Substitutions in a minibinder against ribosomal RNA large subunit methyltransferase H

Target, the methyltransferase from an Acidobacteriota bacterium (possibly one domain of it): MKIVLLWVGKTKNSNLLSLLHRYEERIGHFCELLQKEVKAAEEVETDRVVAKEGERLLAKIQPDDYVVALDALGESLTSEELGALIADKKNHSLKNLVFVVGGHWGLSMSVKTRANKLLSLSRMTLSHEMTRLILVEQIYRAFTWIHHIPYHK

Starting binder, 63 residues: RDDDDDELEVLSQLLRRREENAERLFSRMAGASDEERRRIEREYQRDIDAFLRALAEFFEEEQ

Structure prediction before any mutation:
Amino acid sequence: MKIVLLWVGKTKNSNLLSLLHRYEERIGHFCELLQKEVKAAEEVETDRVVAKEGERLLAKIQPDDYVVALDALGESLTSEELGALIADKKNHSLKNLVFVVGGHWGLSMSVKTRANKLLSLSRMTLSHEMTRLILVEQIYRAFTWIHHIPYHK
Amino acid sequence: RDDDDDELEVLSQLLRRREENAERLFSRMAGASDEERRRIEREYQRDIDAFLRALAEFFEEEQ
Repeated sequence: MKIVLLWVGKTKNSNLLSLLHRYEERIGHFCELLQKEVKAAEEVETDRVVAKEGERLLAKIQPDDYVVALDALGESLTSEELGALIADKKNHSLKNLVFVVGGHWGLSMSVKTRANKLLSLSRMTLSHEMTRLILVEQIYRAFTWIHHIPYHK
Repeated sequence: RDDDDDELEVLSQLLRRREENAERLFSRMAGASDEERRRIEREYQRDIDAFLRALAEFFEEEQ
């Protein structure tokens, strides 16, 4: 099984980018990990930006992918619950587990409808770059839970 | 490396603290007036700024 991190645009904050790479490297010891970007849309109207970015994201998703979309109104999972999800998909020979993060204005309804699960990382608003960092940390923590590795200290 | 493990543990604690603060602010939103919501949003923005400063200091100490 591969984990695919799919999001809109490059990470511009250099400290966040450095931390993303370090967590991604750690996750790579447990599971093959791919990071994919789609280009941010430059339209003036927010609805058109969201729709165009949604189309670009959907073009990177295969029909048999299991898709977890990051959405503030989605379900909150504990590290154990996220770990159980990852372990379940790996045990059932899933090819790609795809985590999707929207751009500045969030995800289109078409992406949310395609998603197999909507995941919330915080009930307070997160920027898209903060969402990426928290996501990779939570995936890493889920793997440490799966493999009984100390991480809290 | 052991230093890398220590750095990620510090980051994990910073992220936990950030979410704990966010949850406290979110719990105050229920039934809040518009004025209270604006105060909570300003507090949240200050917490975000403090987190980003703590993150910058983290990289300075490790470089």

The target site combined helical residues, including nonpolar Leu19 and Met130, aromatic Tyr23 and charged Arg22, Arg26, Glu137 and Arg141, with loops bearing Arg123 to Thr125 and Tyr151 to Lys153. The starting binder met it with two helices. Nothing was measured experimentally; all structures and binding effects were computational predictions. Each design was made from, and compared with, the parent sequence, meaning the best one up to that point. Substitutions always refer to the binder.

(1) The pair p.Ala22Val and p.Phe26Ala sent computed binding sharply down. In the parent sequence, both helix 1 residues had rested on target Met124, and Phe26 also on target Arg123. No reliable pose emerged, so the effects of adding a branched side chain and removing a ring could not be separated.

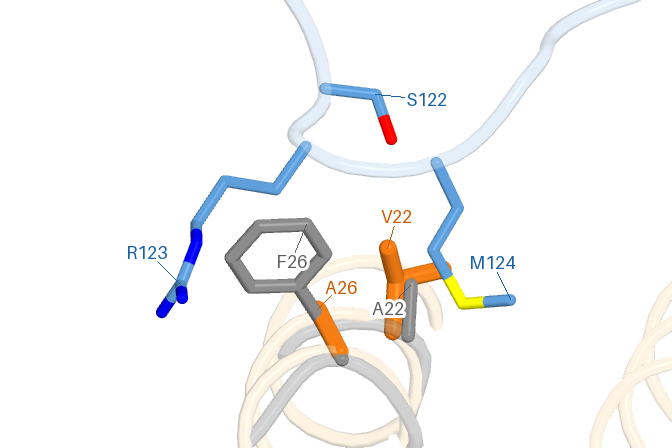
Substitutions p.Ala22Val and p.Phe26Ala near target Ser122, Arg123 and Met124, with old side chains gray, new ones orange and target residues blue. Here and below, any dashes link polar atoms that lie close in one sampled model; only those that persist from model to model count as bonds in the text.

(2) With p.Ala22Phe and p.Leu55Thr, the design ranked far worse. Binder Ala22 had contacted target Met124, and Leu55 in helix 2 had covered target Leu19. The complex could not be modelled with confidence. Crowding by the ring or loss of nonpolar cover might have been responsible.

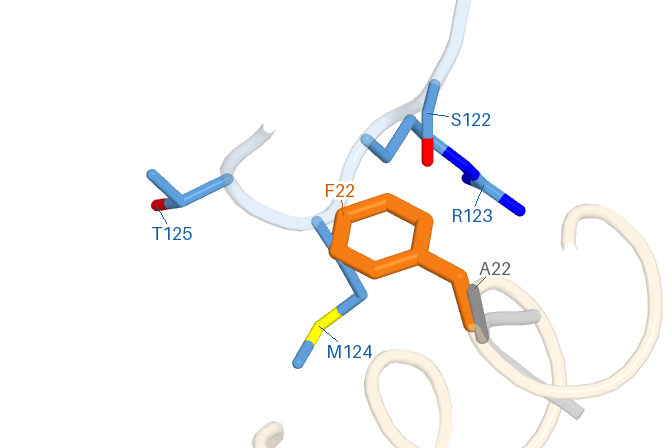
Substitution p.Ala22Phe, laid onto the parent pose, near target Ser122 to Thr125.

(3) Combining p.Leu11Met, p.Glu19Gly and p.Phe51Met had a negative predicted effect. Binder Met11 kept target Leu19 and added Tyr23, and binder Met51 stayed on target Met130. Gly19 gave up the glutamate's hydrogen bond to target Ser122, while binder Tyr44 lost its bond to the target Thr125 backbone. These losses, or glycine's low helix propensity, may have outweighed the new packing.

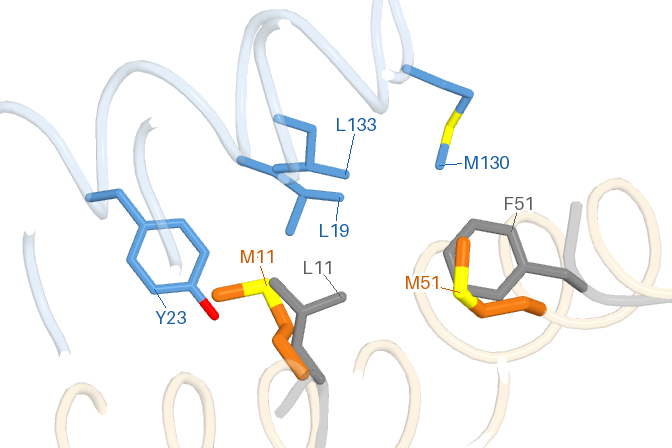
Substitutions p.Leu11Met and p.Phe51Met with target Leu19, Tyr23, Met130 and Leu133.

(4) On its own, p.Phe26Ala made computed binding go up, and this design became the parent sequence. Alanine still touched target Arg123 and Met124. Binder Leu25 now reached target Met124, and binder Leu8 and Leu15 reached target Tyr140 and Tyr23, respectively, although binder Asp4 lost its salt bridges. The smaller side chain may have let helix 1 settle more closely. The result also implicated p.Ala22Val in the outcome of design 1.

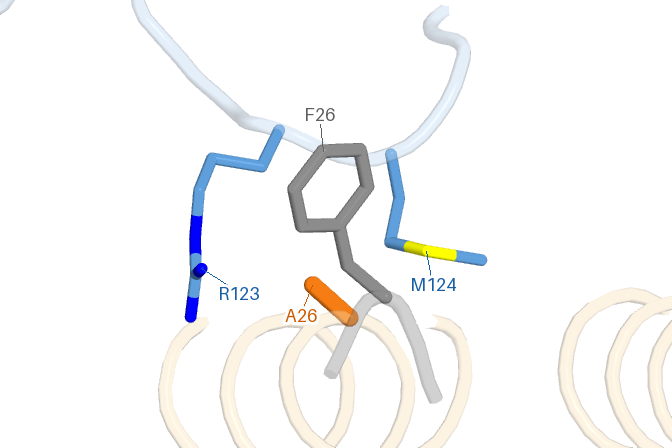
Substitution p.Phe26Ala beside target Arg123 and Met124.

(5) The design carrying p.Ala26Ser was much less likely to bind, by the model. Serine retained target Met124 but not Arg123, and the neighboring binder Ser27 lost its hydrogen bond to that arginine. Position 26 appeared to suit a side chain that was nonpolar as well as small.

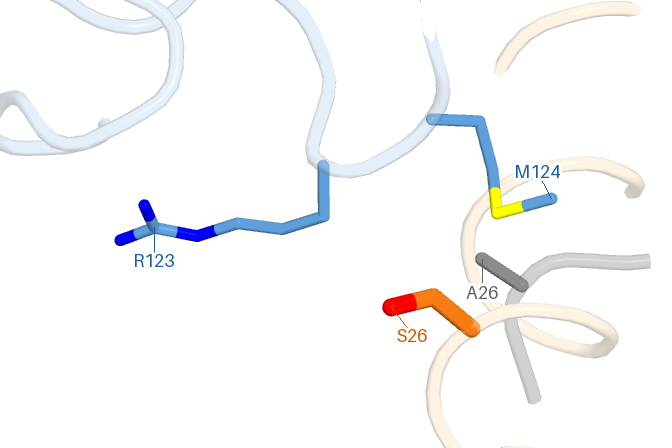
Substitution p.Ala26Ser beside target Arg123 and Met124.

(6) Computed binding was essentially unchanged by p.Phe59Glu, and the parent sequence was kept. The helix 2 phenylalanine had lain against target Asn15, Ser18, Leu19 and Arg22. Glutamate lost Arg22, kept Asn15 and Leu19, and hydrogen-bonded to Ser18, perhaps an even trade at this partly polar patch.

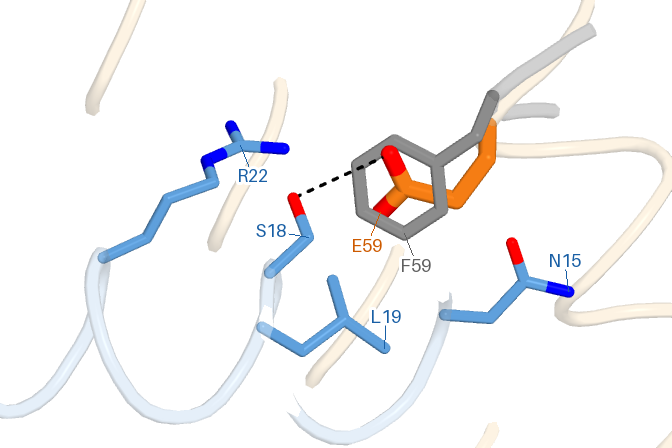
Substitution p.Phe59Glu with target Asn15, Ser18, Leu19 and Arg22.

(7) For p.Tyr44Phe, the predicted effect was strongly negative. The helix 2 tyrosine had packed against target Met124 and Thr125 and hydrogen-bonded to the Thr125 backbone. Phenylalanine retained only Met124, and the bond from binder Ser27 to target Arg123 also disappeared. In this pose, the hydroxyl seemed to help secure the target loop.

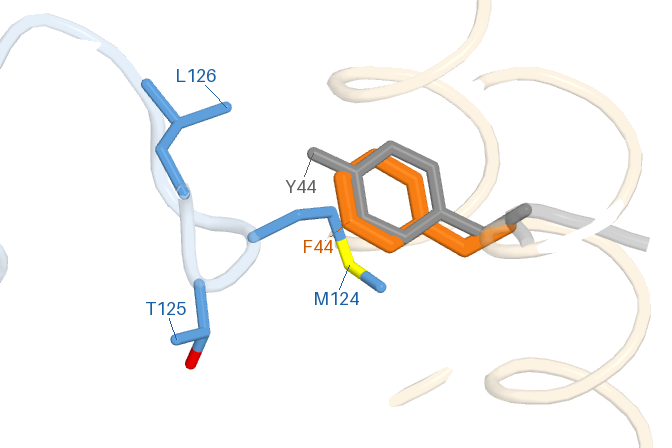
Substitution p.Tyr44Phe with target Met124, Thr125 and Leu126.

(8) Together, p.Glu7Asp, p.Leu11Gln and p.Gln13Glu ranked far worse. Binder Glu7 had formed a salt bridge with target Arg22, binder Leu11 had contacted target Leu19, and binder Gln13 had grazed target Lys153. No dependable pose was obtained. A shorter acid or a polar group facing leucine could each have been costly.

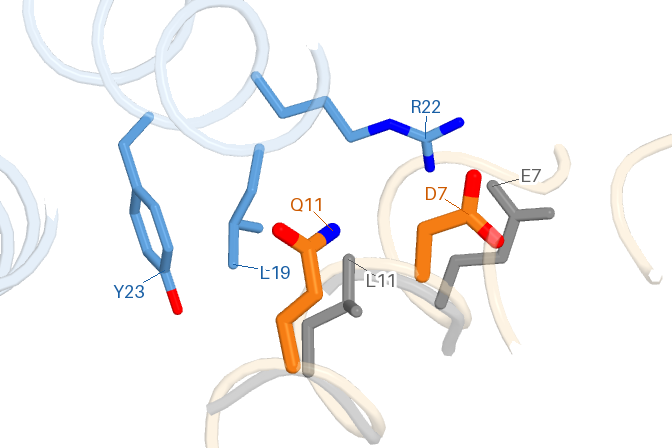
Substitutions p.Leu11Gln and p.Glu7Asp, laid onto the parent pose, near target Leu19, Arg22 and Tyr23.

(9) With p.Asp4Glu, p.Asp5Glu and p.Leu15Trp, computed binding went up, and all three were carried forward. Binder Leu15 had sat against target Tyr23, Leu133 and Glu137. Tryptophan kept these, added Ile134 and hydrogen-bonded to Tyr23, as suited a large ring with a polar NH. Neither new glutamate held a steady contact, whereas binder Asp5 had paired with target Arg26. The pose shifted: binder Leu8 left target Tyr23 and Arg26, and binder Leu11 and Ser12 engaged target Tyr151. Tryptophan was the likeliest contributor, but it was not tested alone.

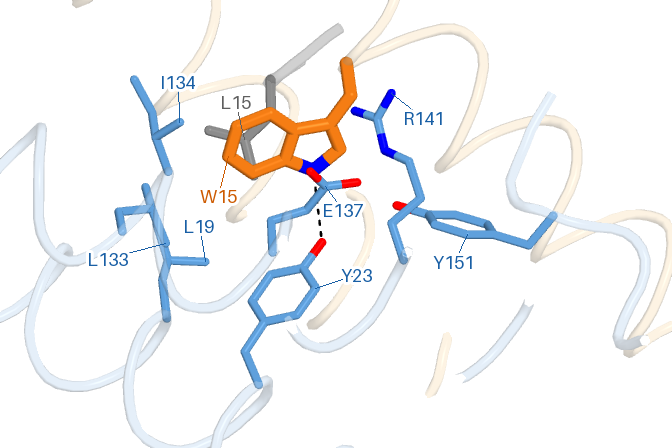
Substitution p.Leu15Trp among target Leu19, Tyr23, Leu133, Ile134, Glu137, Arg141 and Tyr151.

(10) Introducing p.Glu19Lys and p.Phe51Ile made the design far less likely to bind, by the model, and left no trustworthy pose. Binder Glu19, although close to the like-charged target Glu137, had formed a salt bridge with target Arg141, which lysine would be expected to repel. Loss of the binder Phe51 ring from target Met130 may also have mattered.

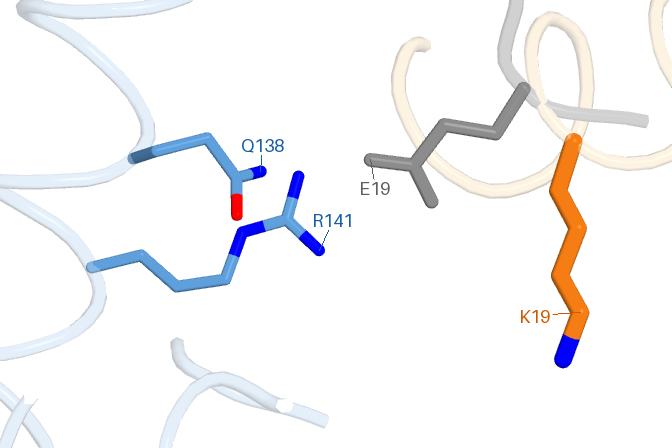
Substitution p.Glu19Lys, laid onto the parent pose, near target Gln138 and Arg141.

(11) The p.Leu11Ile design ranked worse. Both isomers packed against target Tyr151, so the contacts did not explain the decline. Isoleucine's branching near the backbone may have suited the helix less well.

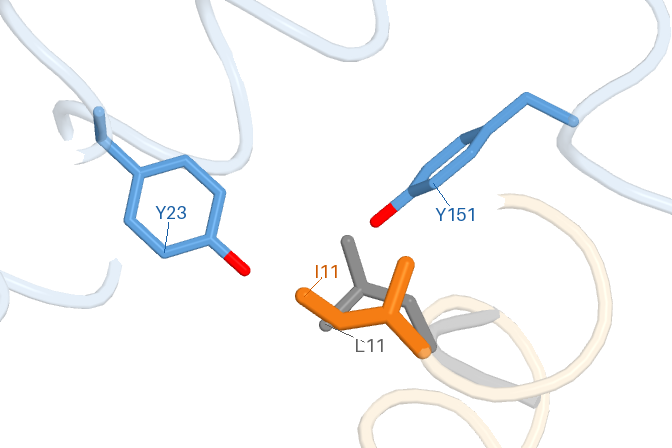
Substitution p.Leu11Ile with target Tyr23 and Tyr151.

(12) A large negative effect was predicted for p.Ser27Glu, p.Tyr44Ile and p.Leu55Tyr together. The original residues had supplied, respectively, a hydrogen bond to target Arg123, packing on target Met124 and packing on target Leu19. With both ends of the interface altered and the pose uncertain, no single cause could be assigned.

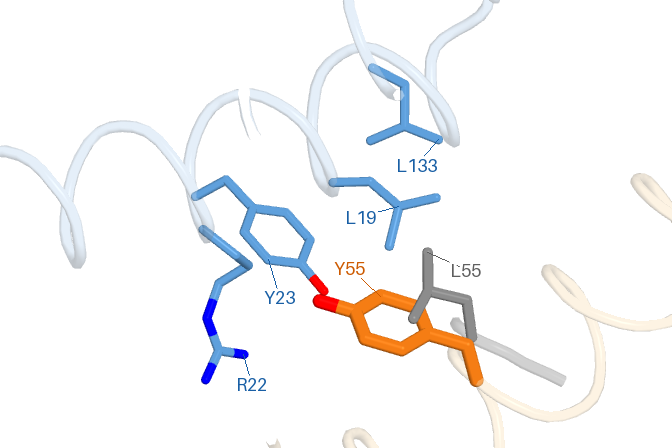
Substitution p.Leu55Tyr, laid onto the parent pose, near target Leu19, Arg22, Tyr23 and Leu133.

(13) The predicted effect of p.Glu9Met was neutral, and it was not retained. Neither side chain made steady contact with the target, although binder Glu5 now touched target Pro150. Position 9 apparently lay outside the interface in this pose.

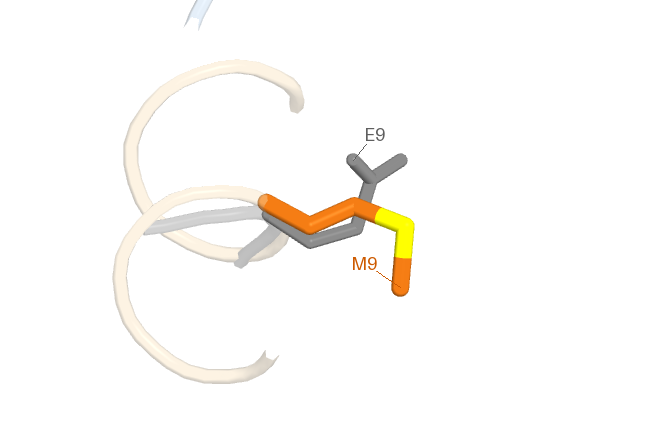
Substitution p.Glu9Met, with no target residue close enough to be drawn.

(14) Computed binding went steeply down with p.Glu23Gly. Binder Glu23 had formed a salt bridge with target Arg123, and the variant could not be placed confidently. Glycine removed the complementary charge and may also have loosened helix 1.

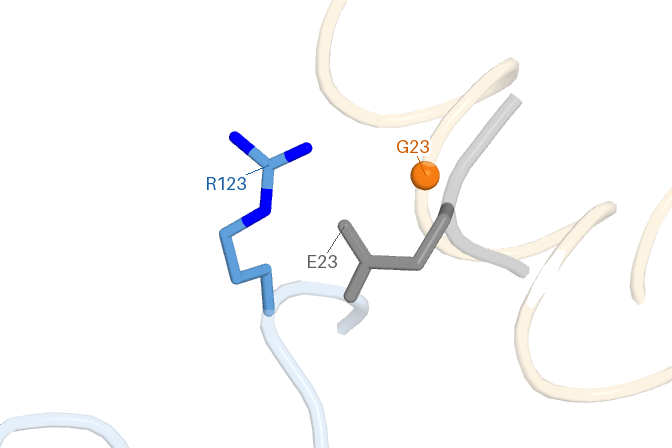
Substitution p.Glu23Gly, laid onto the parent pose, near target Arg123.

(15) The design with p.Tyr44Phe and p.Asp49Gln ranked better and became the parent sequence. Unlike in design 7, binder Tyr44 had already lost its bond to target Thr125 and touched only Met124. Phenylalanine kept that contact and added target Leu126, so the hydroxyl was plausibly dispensable in the shifted pose. Neither residue at binder position 49 contacted the target steadily, but a contribution from p.Asp49Gln could not be excluded.

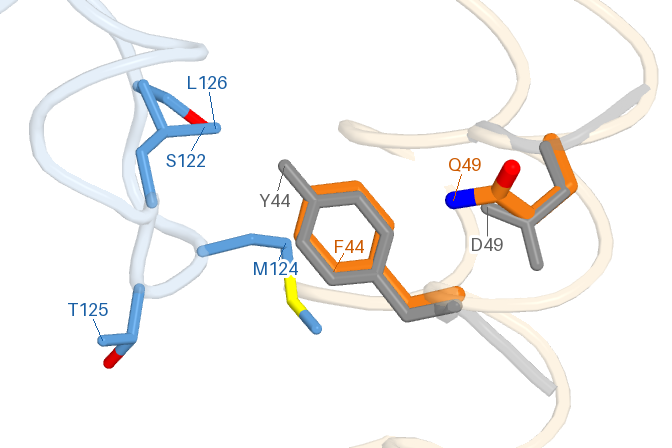
Substitutions p.Tyr44Phe and p.Asp49Gln with target Ser122, Met124, Thr125 and Leu126.

(16) After p.Trp15Ile, the binder was much less likely to bind, by the model. Isoleucine still touched target Tyr23 and Glu137, but lost the hydrogen bond to Tyr23 and the packing against Leu133 and Ile134. The pose moved, with binder Leu8 and Leu11 leaving target Tyr151 and several contacts from before design 9 returning. This supported tryptophan as an anchor of the newer arrangement.

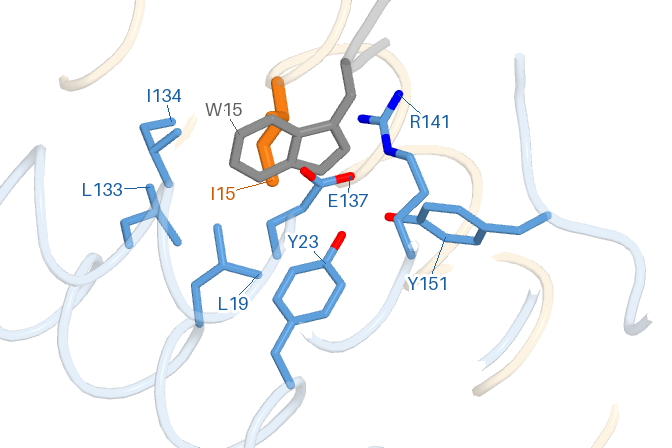
Substitution p.Trp15Ile among target Leu19, Tyr23, Leu133, Ile134, Glu137, Arg141 and Tyr151.

(17) Computed binding held level with p.Asp2Ser and p.Ser12Gly, and neither was adopted. Binder position 2, in a loop, had no steady contact before or after. Gly12 only brushed target Tyr151 and His152, where serine had packed, but a new hydrogen bond from binder Glu19 to target His152 may have compensated.

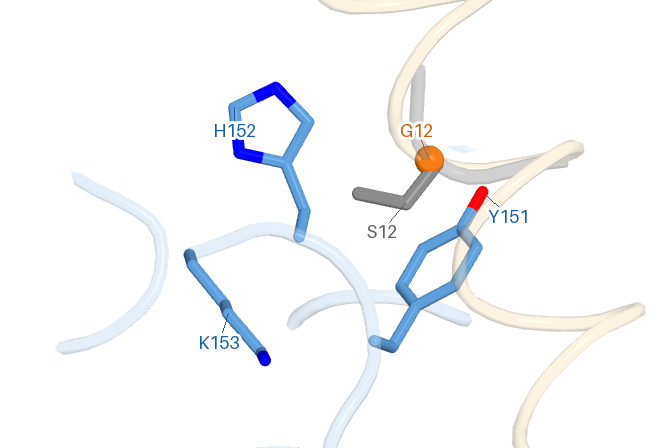
Substitution p.Ser12Gly near target Tyr151, His152 and Lys153.

(18) The p.Leu25Met design ranked about the same as the parent sequence, which was kept. Both side chains lay against target Met124, suggesting that either nonpolar residue could serve this contact.

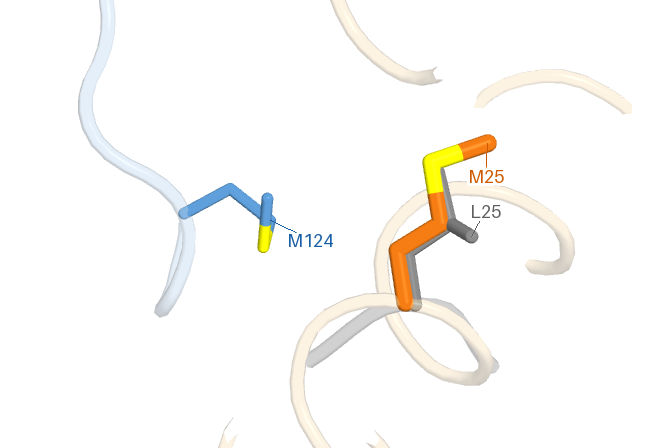
Substitution p.Leu25Met beside target Met124.

(19) Applied to the newer parent sequence, p.Glu9Met had no appreciable predicted effect and was not kept. Methionine just reached target Lys153, where glutamate had made no steady contact. A salt bridge from binder Glu62 to target Arg22 was lost without evident cost.

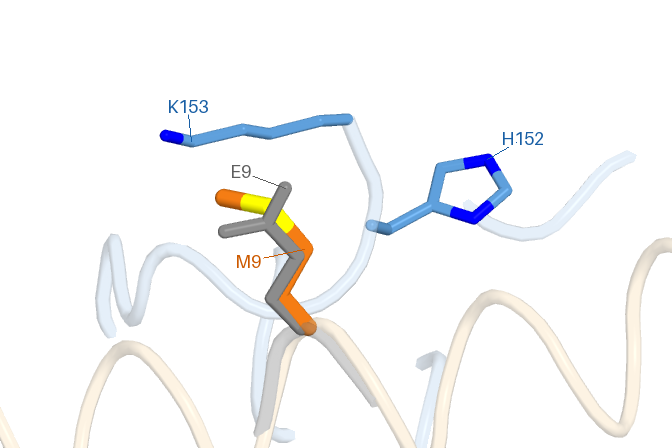
Substitution p.Glu9Met near target His152 and Lys153.

The best sequence overall was design 15: RDDEEDELEVLSQLWRRREENAERLASRMAGASDEERRRIEREFQRDIQAFLRALAEFFEEEQ

It carried p.Asp4Glu, p.Asp5Glu, p.Leu15Trp, p.Phe26Ala, p.Tyr44Phe and p.Asp49Gln, ranked far better than the starting binder, and had a confidently predicted interface.

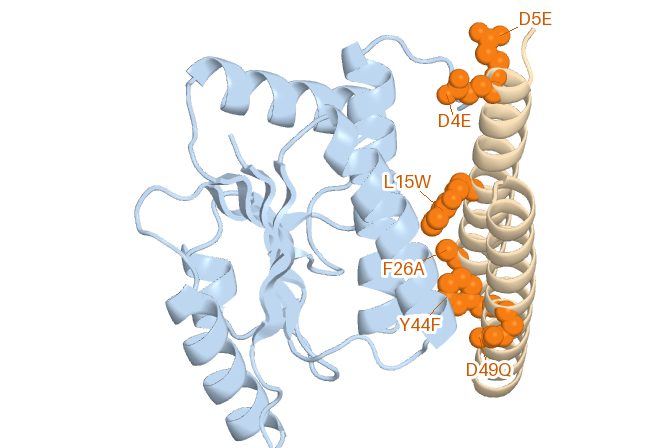
The whole final complex, with the target pale blue, the binder pale orange and side chains that differ from the start as orange spheres.

The predictions favored a large aromatic hydrogen-bond donor, tryptophan, at binder position 15, against target Tyr23, Leu133, Ile134 and Glu137. At the target's Arg123 to Leu126 loop, they favored an acid at binder position 23, alanine at 26, and leucine or methionine at 25. Binder position 44 suited an aromatic ring: tyrosine while its hydroxyl could bond to the loop, and phenylalanine, alongside Gln49, after the pose shifted. Leucine was preferred to isoleucine at binder position 11, against target Tyr151. The best design also kept binder Glu19 facing target Arg141, Ser27 bonded to target Arg123, Phe51 on target Met130 and Leu55 on target Leu19, although these were only ever changed in combination. Binder positions 2, 9, 12 and, in the earlier pose, 59 tolerated the changes tried. The predictions disfavored isoleucine at binder position 15, glycine at 23, serine at 26 and, less certainly, anything larger than alanine at 22 or a positive charge at 19.